The target is a universal stress protein from Pseudomonadota, or possibly one domain of it. The site of interest combines a partly hydrophobic helical face with neighbouring loops that carry aromatic and charged side chains.

Target sequence: MYDRILVAVDGSPTADRALDEAIQLARKLDAELVIAHVIDNSYLKYDVGYIDVSRFTEILIESGKQIVATAKAKAEKAGVRVKAQVVDDPFGSFDVGLAIEQAASDADAKLVVLGTHGRRGFRRLLLGSVAESVTRQSKLPVLLVRAVPPESEHTITEPLSNLAIA

The starting design, a 66-residue minibinder with three helices: SPSEELEDFFVDLLKKALKLVKDKEEAKKIIKEVIEFFEELKKRGKLEDFADETLEELKEEEKKFQ

Predicted complex (target, then binder):
């Protein structure tokens, strides 16, 4: 019985779809939902410690707080019992998938839900690196949610000019 | 590859940062910091030549905030 479900979120459309599915499932099963966002510290493995990255860390943490707050509000609006957390372990394995698995274990979750791709999706890959890692390493059942983006896979490249929309 | 991973990470970081900023001056400062970080990584041999395209795009974005 899936009485506690962990869903990994990162603000991407695929992760938002995964969140929607996890919310519906938690409602139908009367399960508690645990929303987790893992700060991606993987860049630190490339020996960049000579560069002051404290500003980047602040951005990652603040972005993560907003991501989980938005996701939690959605679950609460749907009437789901929910907890949300930002996972930041700069001294850990630098593997976001392992951090998700550890968060699920710590929460005593019975199911892990995540999207097939995250914010750093690569073209030509069937699975993003986080989904691949979780699927390979998880000791729990994993539900992978695929978004079918109606336009982004069949349209032009995503130029950096889109960054100015805020 | 390591170069591609760093490139993708910092592009994503910039997208997150631009959603958090309040005005054009803060956005310009953040783009400049990412450009400087890319240039330092390249100087230290951490980025491959194809990162030049991303660096040029970042510089073009910086110009839009003048």
């Amino acid at each position: 019985m899936y009485d506690r479900i962990l869903v990994a979120v990162d603000g991407s459309p695929t992760a938002d779809r995964a969140l929607d599915e996890a919310i519906q499932l938690a409602r139908k099963l009367d399960a508690e939902l645990v929303i987790a966002h893992v700060i991606d510290n993987s860049y630190l493995k490339y020996d960049v410690g000579y560069i002051d990255v404290s500003r980047f860390t602040e951005i990652l943490i603040e972005s993560g707080k907003q991501i989980v707050a938005t996701a939690k509000a959605k679950a609460e609006k749907a009437g789901v019992r929910v907890k949300a957390q930002v996972v930041d372990d700069p001294f850990g394995s630098f593997d976001v998938g392992l951090a998700i698995e550890q968060a699920a274990s710590d929460a005593d979750a019975k199911l892990v839900v995540l999207g097939t791709h995250g914010r750093r999706g690569f073209r030509r890959l069937l699975l993003g690196s986080v989904a691949e890692s979780v699927t390979r390493q998880s000791k729990l059942p994993v539900l992978l949610v695929r978004a079918v983006p109606p336009e982004s896979e069949h349209t032009i490249t995503e130029p950096l000019s889109n960054l100015a929309i805020a | 590859s390591p170069s591609e991973e760093l490139e993708d990470f910092f592009v994503d970081l910039l997208k997150k940062a631009l959603k958090l900023v309040k005005d054009k001056e803060e956005a310009k400062k953040i783009i400049k910091e990412v450009i400087e970080f890319f240039e330092e990584l390249k100087k230290r041999g951490k980025l491959e030549d194809f990162a030049d395209e991303t660096l040029e795009e970042l510089k073009e974005e910086e110009k839009k905030f003048q």

Every structure and outcome here is a computational prediction, and no binding has been measured. Each candidate is built from the current lead, initially the starting design, and compared with it. Numbered residues belong to the binder unless marked as the target's.

The first candidate has arginine in place of Glu5, a helix 1 residue that forms a salt bridge with target Lys45 and both touches and hydrogen-bonds to target Tyr46. The predicted effect is negative. Arg5 finds no stable partner, probably because reversing the charge removes an attraction to this basic part of the target.

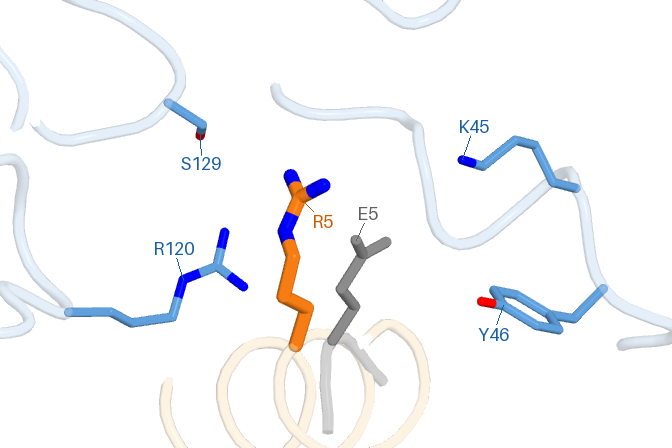
Arginine (orange) in place of Glu5 (gray), with target Lys45, Tyr46, Arg120 and Ser129 in blue. Dashes in these pictures mark polar contacts in a single prediction; the description keeps to bonds found in a majority of the models.

The next candidate combines alanine in place of Leu6, methionine in place of Leu13 and tryptophan in place of Glu40. On helix 1, Leu6 rests against target Tyr43 and Tyr46, and Leu13 against target Phe56, Ile59 and Leu60; on helix 2, Glu40 meets target Tyr50 and Ile51. Predicted affinity is far lower. The binder cannot be placed reliably, so its new contacts are unknown. Disturbed hydrophobic packing is plausible, but no single substitution can be blamed.

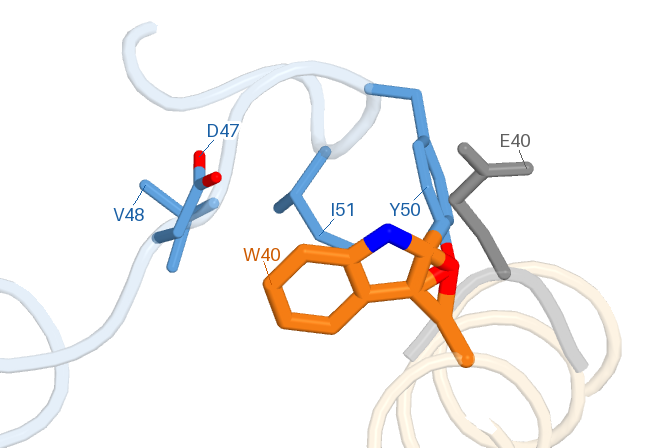
Tryptophan in place of Glu40, with target Asp47, Val48, Tyr50 and Ile51.

Now take isoleucine in place of Val34, a helix 2 residue with no persistent target contact. This candidate outperforms the start in silico and becomes the current lead. Ile34 reaches target Phe56, and Leu41 picks up target Val48. One extra carbon seems to close the gap to the aromatic ring while preserving a branched, nonpolar shape.

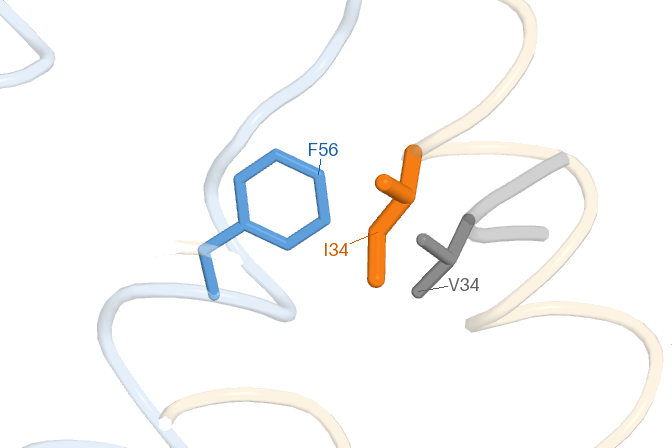
Isoleucine in place of Val34, with target Phe56.

Next door comes leucine in place of Glu33, which lies against target Arg55 and Phe56 and forms a salt bridge with that arginine. The predicted effect is positive, and Leu33 joins Ile34 in the current lead. The leucine keeps the contact with target Phe56, while Glu26 takes over the salt bridge. Phe37 also gains target Tyr46, and Arg44 gains target Asp47. The likely benefit is a more hydrophobic setting for the target's phenylalanine, with its arginine still paired.

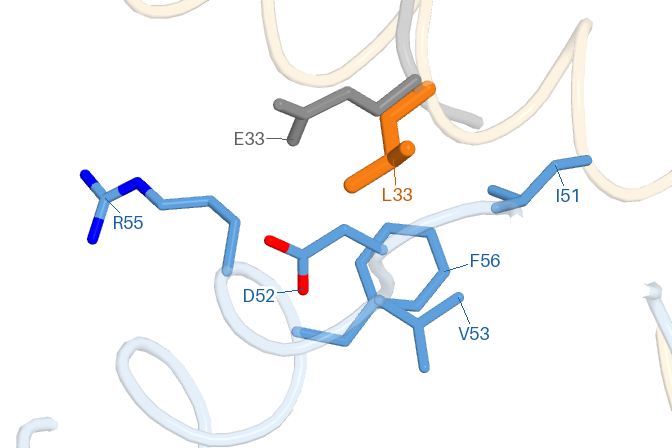
Leucine in place of Glu33, with target Ile51, Val53, Arg55 and Phe56.

On helix 1, glutamine in place of Glu4 neutralizes a side chain that forms a salt bridge with target Arg123. Predicted affinity is about the same, and the current lead stands. Gln4 makes no lasting contact, while Lys16 settles against target Arg119. The ion pair may be worth little, as is common where water competes for the charges.

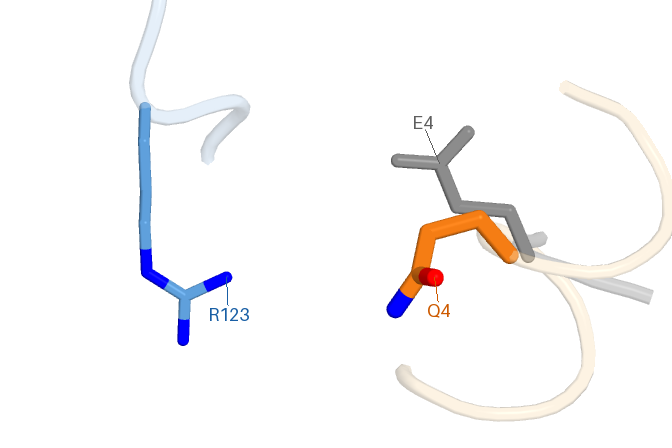
Glutamine in place of Glu4, with target Arg123.

Another candidate alters helix 2, with lysine in place of Ile34, methionine in place of Phe37 and valine in place of Arg44. Ile34 touches target Phe56, and Phe37 nestles among target Tyr43, Tyr46, Val48, Val53 and Phe56. Arg44 holds target Asp47 through a salt bridge and a hydrogen bond to its backbone. The candidate is far inferior by the score, and no trustworthy arrangement emerges. A charge in a hydrophobic patch, a missing aromatic ring and lost polar bonds could each contribute.

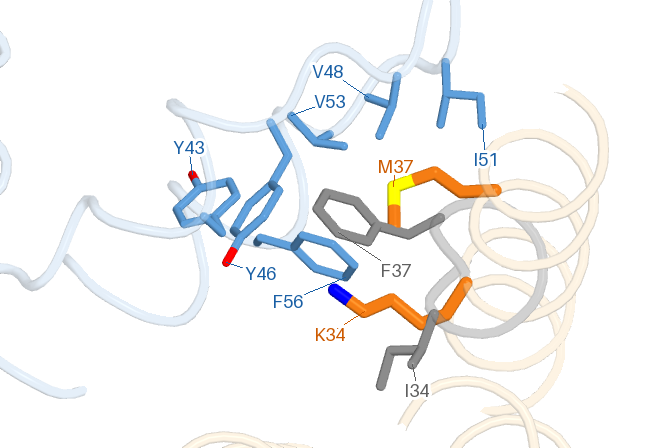
Methionine in place of Phe37 and lysine in place of Ile34, overlaid on the earlier design's pose, with target Tyr43, Tyr46, Val48, Ile51, Val53 and Phe56.

Consider leucine in place of Phe38, which reaches from helix 2 to Ile156 in the target's C-terminal tail. The predicted effect is neutral, and the substitution is not kept. Leu38 loses that contact, and the salt bridge from Glu4 to target Arg123 lapses, suggesting that neither matters much.

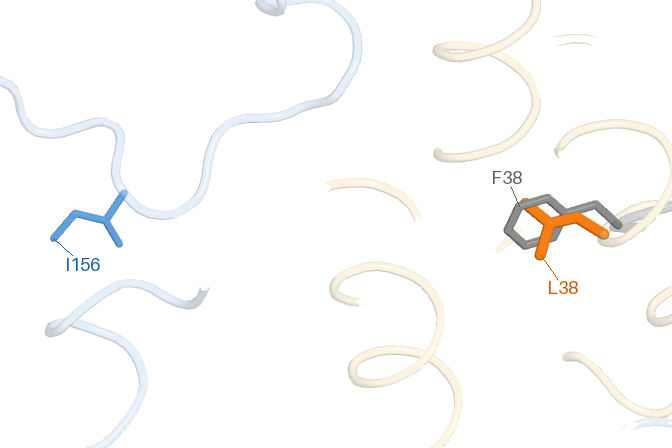
Leucine in place of Phe38, with target Ile156.

Phenylalanine in place of Val11 enlarges a helix 1 residue that also touches target Ile156. The candidate is roughly level with the current lead in silico, so valine stays. Phe11 has no regular target partner, and Arg44 loses its hydrogen bond to target Asp47. Again the tail contact appears dispensable.

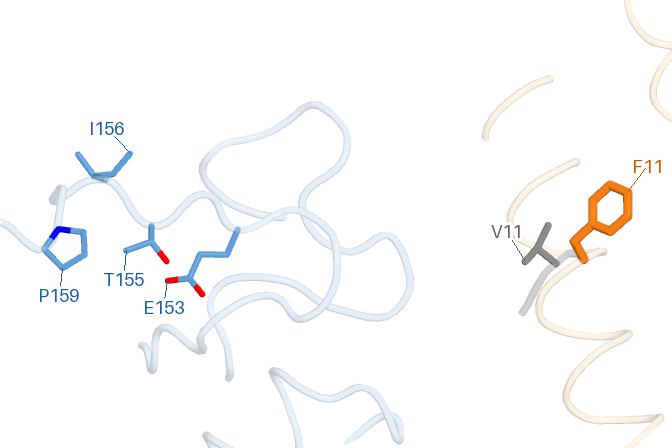
Phenylalanine in place of Val11, with target Glu153, Thr155, Ile156 and Pro159.

The following candidate carries tryptophan in place of Leu13, glycine in place of Ala17 and asparagine in place of Arg44. Leu13 covers target Phe56, Ile59 and Leu60, Ala17 meets target Ile59 one helical turn later, and Arg44 pairs with target Asp47. The predicted effect is strongly negative, and the complex is too uncertain for contacts to be read. Tryptophan may crowd the interface, glycine may loosen helix 1, and asparagine may fall short of its partner, but their shares cannot be separated.

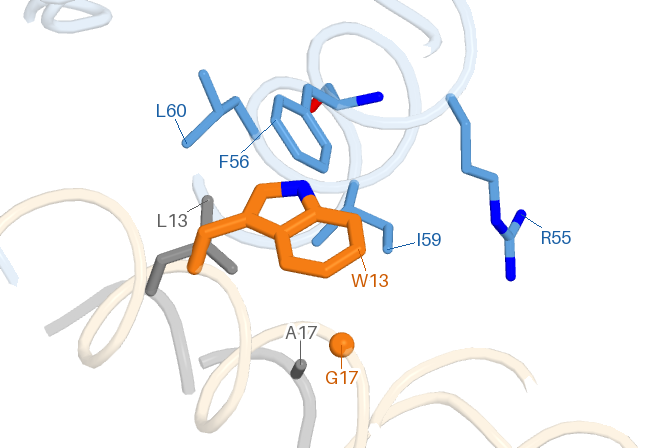
Tryptophan in place of Leu13 and glycine in place of Ala17, with target Arg55, Phe56, Ile59 and Leu60.

Now each helix receives a substitution: glutamate in place of Leu18, tyrosine in place of Ile34 and arginine in place of Glu61. Leu18 lies against target Pro159, Leu160 and Leu163, Ile34 against target Phe56, and Glu61 against target Thr157 and Leu160. Predicted affinity is lower. Glu18 touches target Ala164, and Arg61 hydrogen-bonds to the backbone of target Ser161 and Leu163. Tyr34, however, only grazes target Phe56, and Phe37 loses target Tyr46. One reading is that new bonds to the tail cannot offset a poorer fit around the bulky tyrosine.

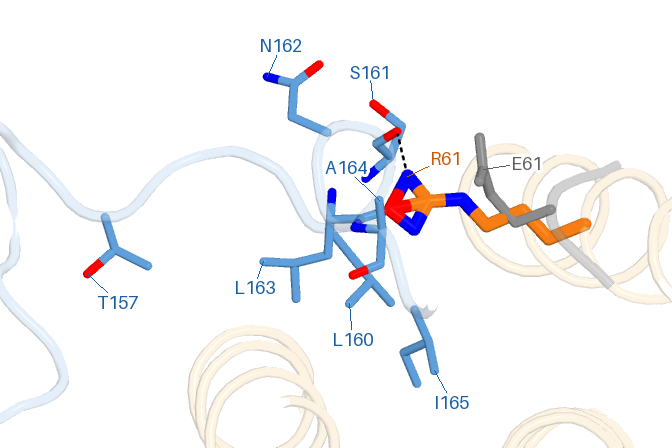
Arginine in place of Glu61, with target Thr157, Leu160, Ser161 and Leu163.

Next come aspartate in place of Leu13, glutamine in place of Leu18 and leucine in place of Ile31. Leu13 sits on target Phe56, Ile59 and Leu60, whereas Leu18 and, from helix 2, Ile31 touch the target's tail around Leu160. This candidate underperforms in silico. Asp13 ends up near the like charge of target Asp40, Gln18 just brushes target Ile59, and Leu31 has no settled contact. The binder shifts, bringing Leu14 onto target Phe56 and Leu60. Plausibly the hydrophobic patch rejects a carboxylate, although that substitution is not tested alone.

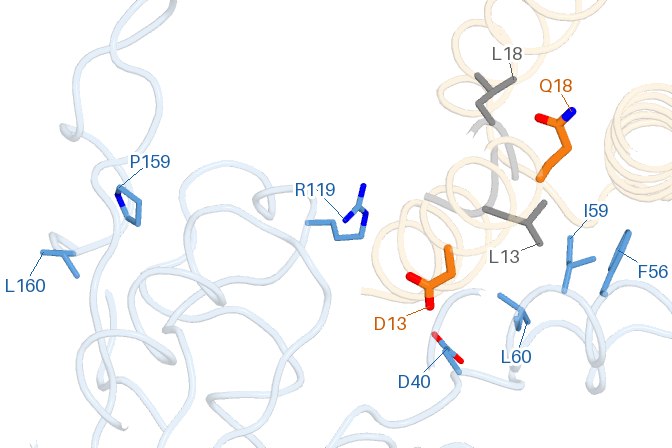
Aspartate in place of Leu13 and glutamine in place of Leu18, with target Asp40, Phe56, Ile59, Leu60 and Leu160.

Histidine in place of Leu20 changes the end of helix 1, where the leucine meets target Ile59, Glu62 and Ser63. The result is inferior by the score. His20 retains target Glu62 and Ser63 and adds a hydrogen bond to target Gln66, but gives up target Ile59. The new polar bond apparently does not repay the loss of leucine's nonpolar packing.

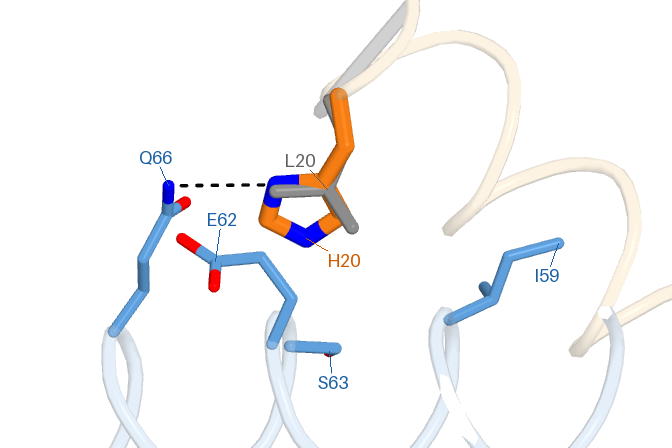
Histidine in place of Leu20, with target Ile59, Glu62, Ser63 and Gln66.

Another combination has glutamate in place of Pro2, asparagine in place of Leu18 and aspartate in place of Glu48. Pro2, at the start of helix 1, skims target Tyr46; Leu18 rests on target Pro159, Leu160 and Leu163; and Glu48, in a loop, has no consistent target contact. Predicted affinity is higher, and all three substitutions enter the current lead. Glu2 forms a salt bridge with target Lys45, while Asn18 and Asp48 have no stable target partners. The binder repositions: Glu5 hydrogen-bonds to target Ser129, Phe10 trades target Phe56 for target Tyr43, Val21 reaches target Ile59, and Asp12 loses its salt bridge to target Arg119. The new ion pair and altered seating may explain the gain, but the credit belongs to the set.

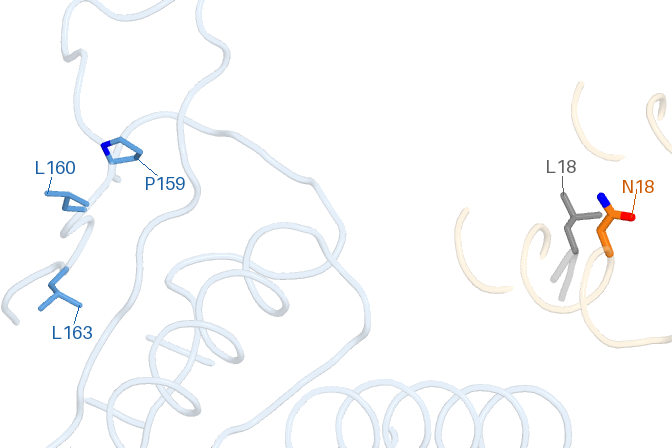
Asparagine in place of Leu18, with target Pro159, Leu160 and Leu163.

Lysine in place of Arg44 retains the charge of a residue that now hydrogen-bonds to the backbone of target Asp47. Predicted affinity is essentially unchanged, and arginine stays. Lys44 makes only glancing contact with that aspartate, so the hydrogen bond seems to add little.

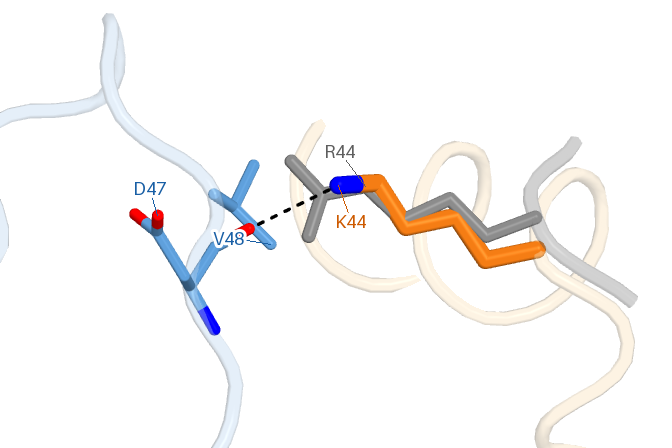
Lysine in place of Arg44, with target Asp47 and Val48.

Now consider tyrosine in place of Glu5, valine in place of Ile30 and phenylalanine in place of Leu41. Glu5 hydrogen-bonds to the backbone and side chain of target Ser129. On helix 2, Ile30 touches target Arg55 and Ile59, and Leu41 touches target Tyr46. The candidate underperforms by a wide margin in silico. Tyr5 hydrogen-bonds instead to target Asp40 and the backbone of target Tyr43, Val30 keeps only target Ile59, and Phe41 adds target Val48. Glu2 loses its salt bridge to target Lys45, Phe10 leaves target Tyr43, and Leu33 leaves target Ile51. The new contacts probably displace more valuable ones.

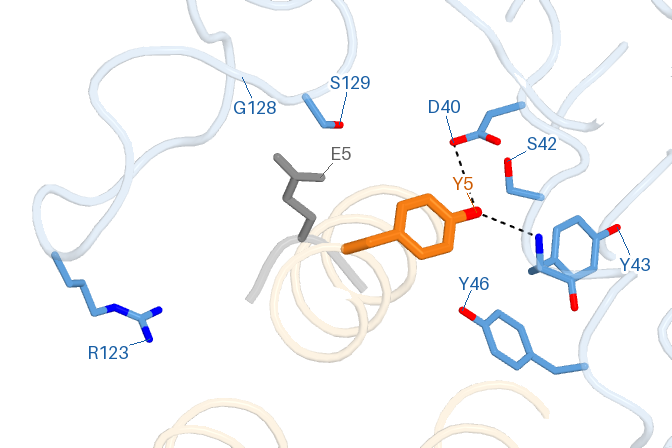
Tyrosine in place of Glu5, with target Asp40, Ser42, Tyr43, Tyr46 and Ser129.

A further candidate has arginine in place of Glu5, glutamate in place of Leu33 and lysine in place of Arg44. Beforehand, Glu5 bonds to target Ser129, Leu33 lies against target Ile51 and Phe56, and Arg44 bonds to the backbone of target Asp47. The predicted effect is negative. Arg5 scarcely reaches target Asp40, while Glu33 and Lys44 form salt bridges with target Arg55 and Asp47, respectively. Earlier single substitutions favor Glu5 and Leu33 and find Lys44 neutral, so positions 5 and 33 are the likelier causes.

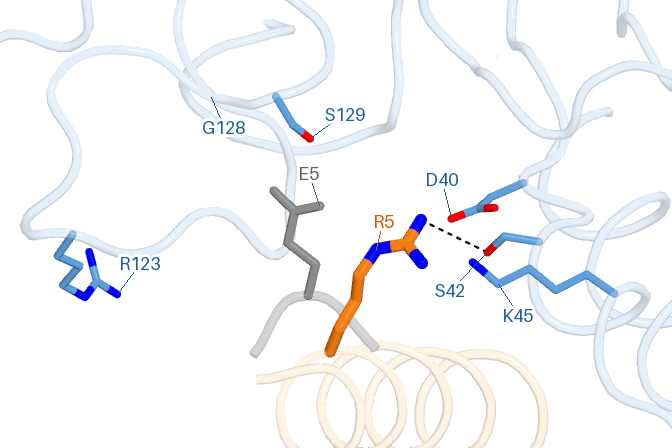
Arginine in place of Glu5, with target Asp40, Lys45, Arg123 and Ser129.

The best design overall carries Glu2, Asn18, Leu33, Ile34 and Asp48. It is far superior to the start by the score, and its interface is predicted with confidence.

Its sequence: SESEELEDFFVDLLKKANKLVKDKEEAKKIIKLIIEFFEELKKRGKLDDFADETLEELKEEEKKFQ

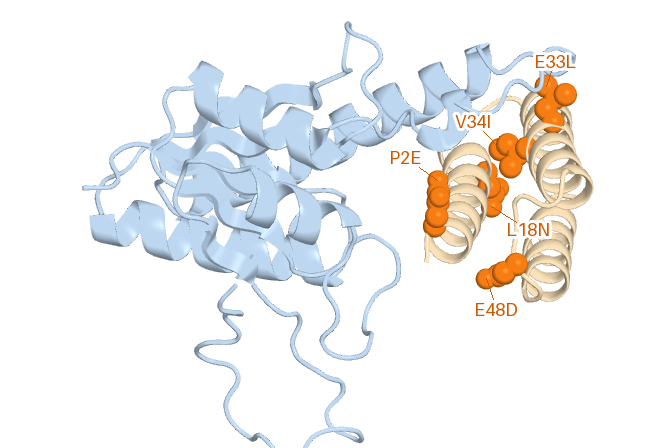
The whole final complex, with the target pale blue, the binder pale orange and side chains that differ from the start as orange spheres.

The predictions favor a binder that covers target Phe56, Ile59 and Leu60 and the nearby target stretch from Tyr43 to Val53 with well-fitted nonpolar side chains. Aliphatic Leu13, Leu33 and Ile34 surround target Phe56, while aromatic Phe9, Phe10 and Phe37 meet target Tyr43. Single substitutions support leucine at 20 and 33 and isoleucine at 34; the case for Leu13 and Phe37 rests on contacts and combined substitutions. At the start of helix 1, acidic residues are favored, with Glu5 bonding to target Ser129 and, less certainly, Glu2 helping through target Lys45.

Contacts with the target's tail, the charge at position 4 and the choice of arginine or lysine at 44 appear to matter little. The predictions disfavor designs that put charge or a large ring at 13 or 34, arginine or tyrosine at 5, or histidine at 20, and they discourage trading snug hydrophobic packing for an extra polar bond.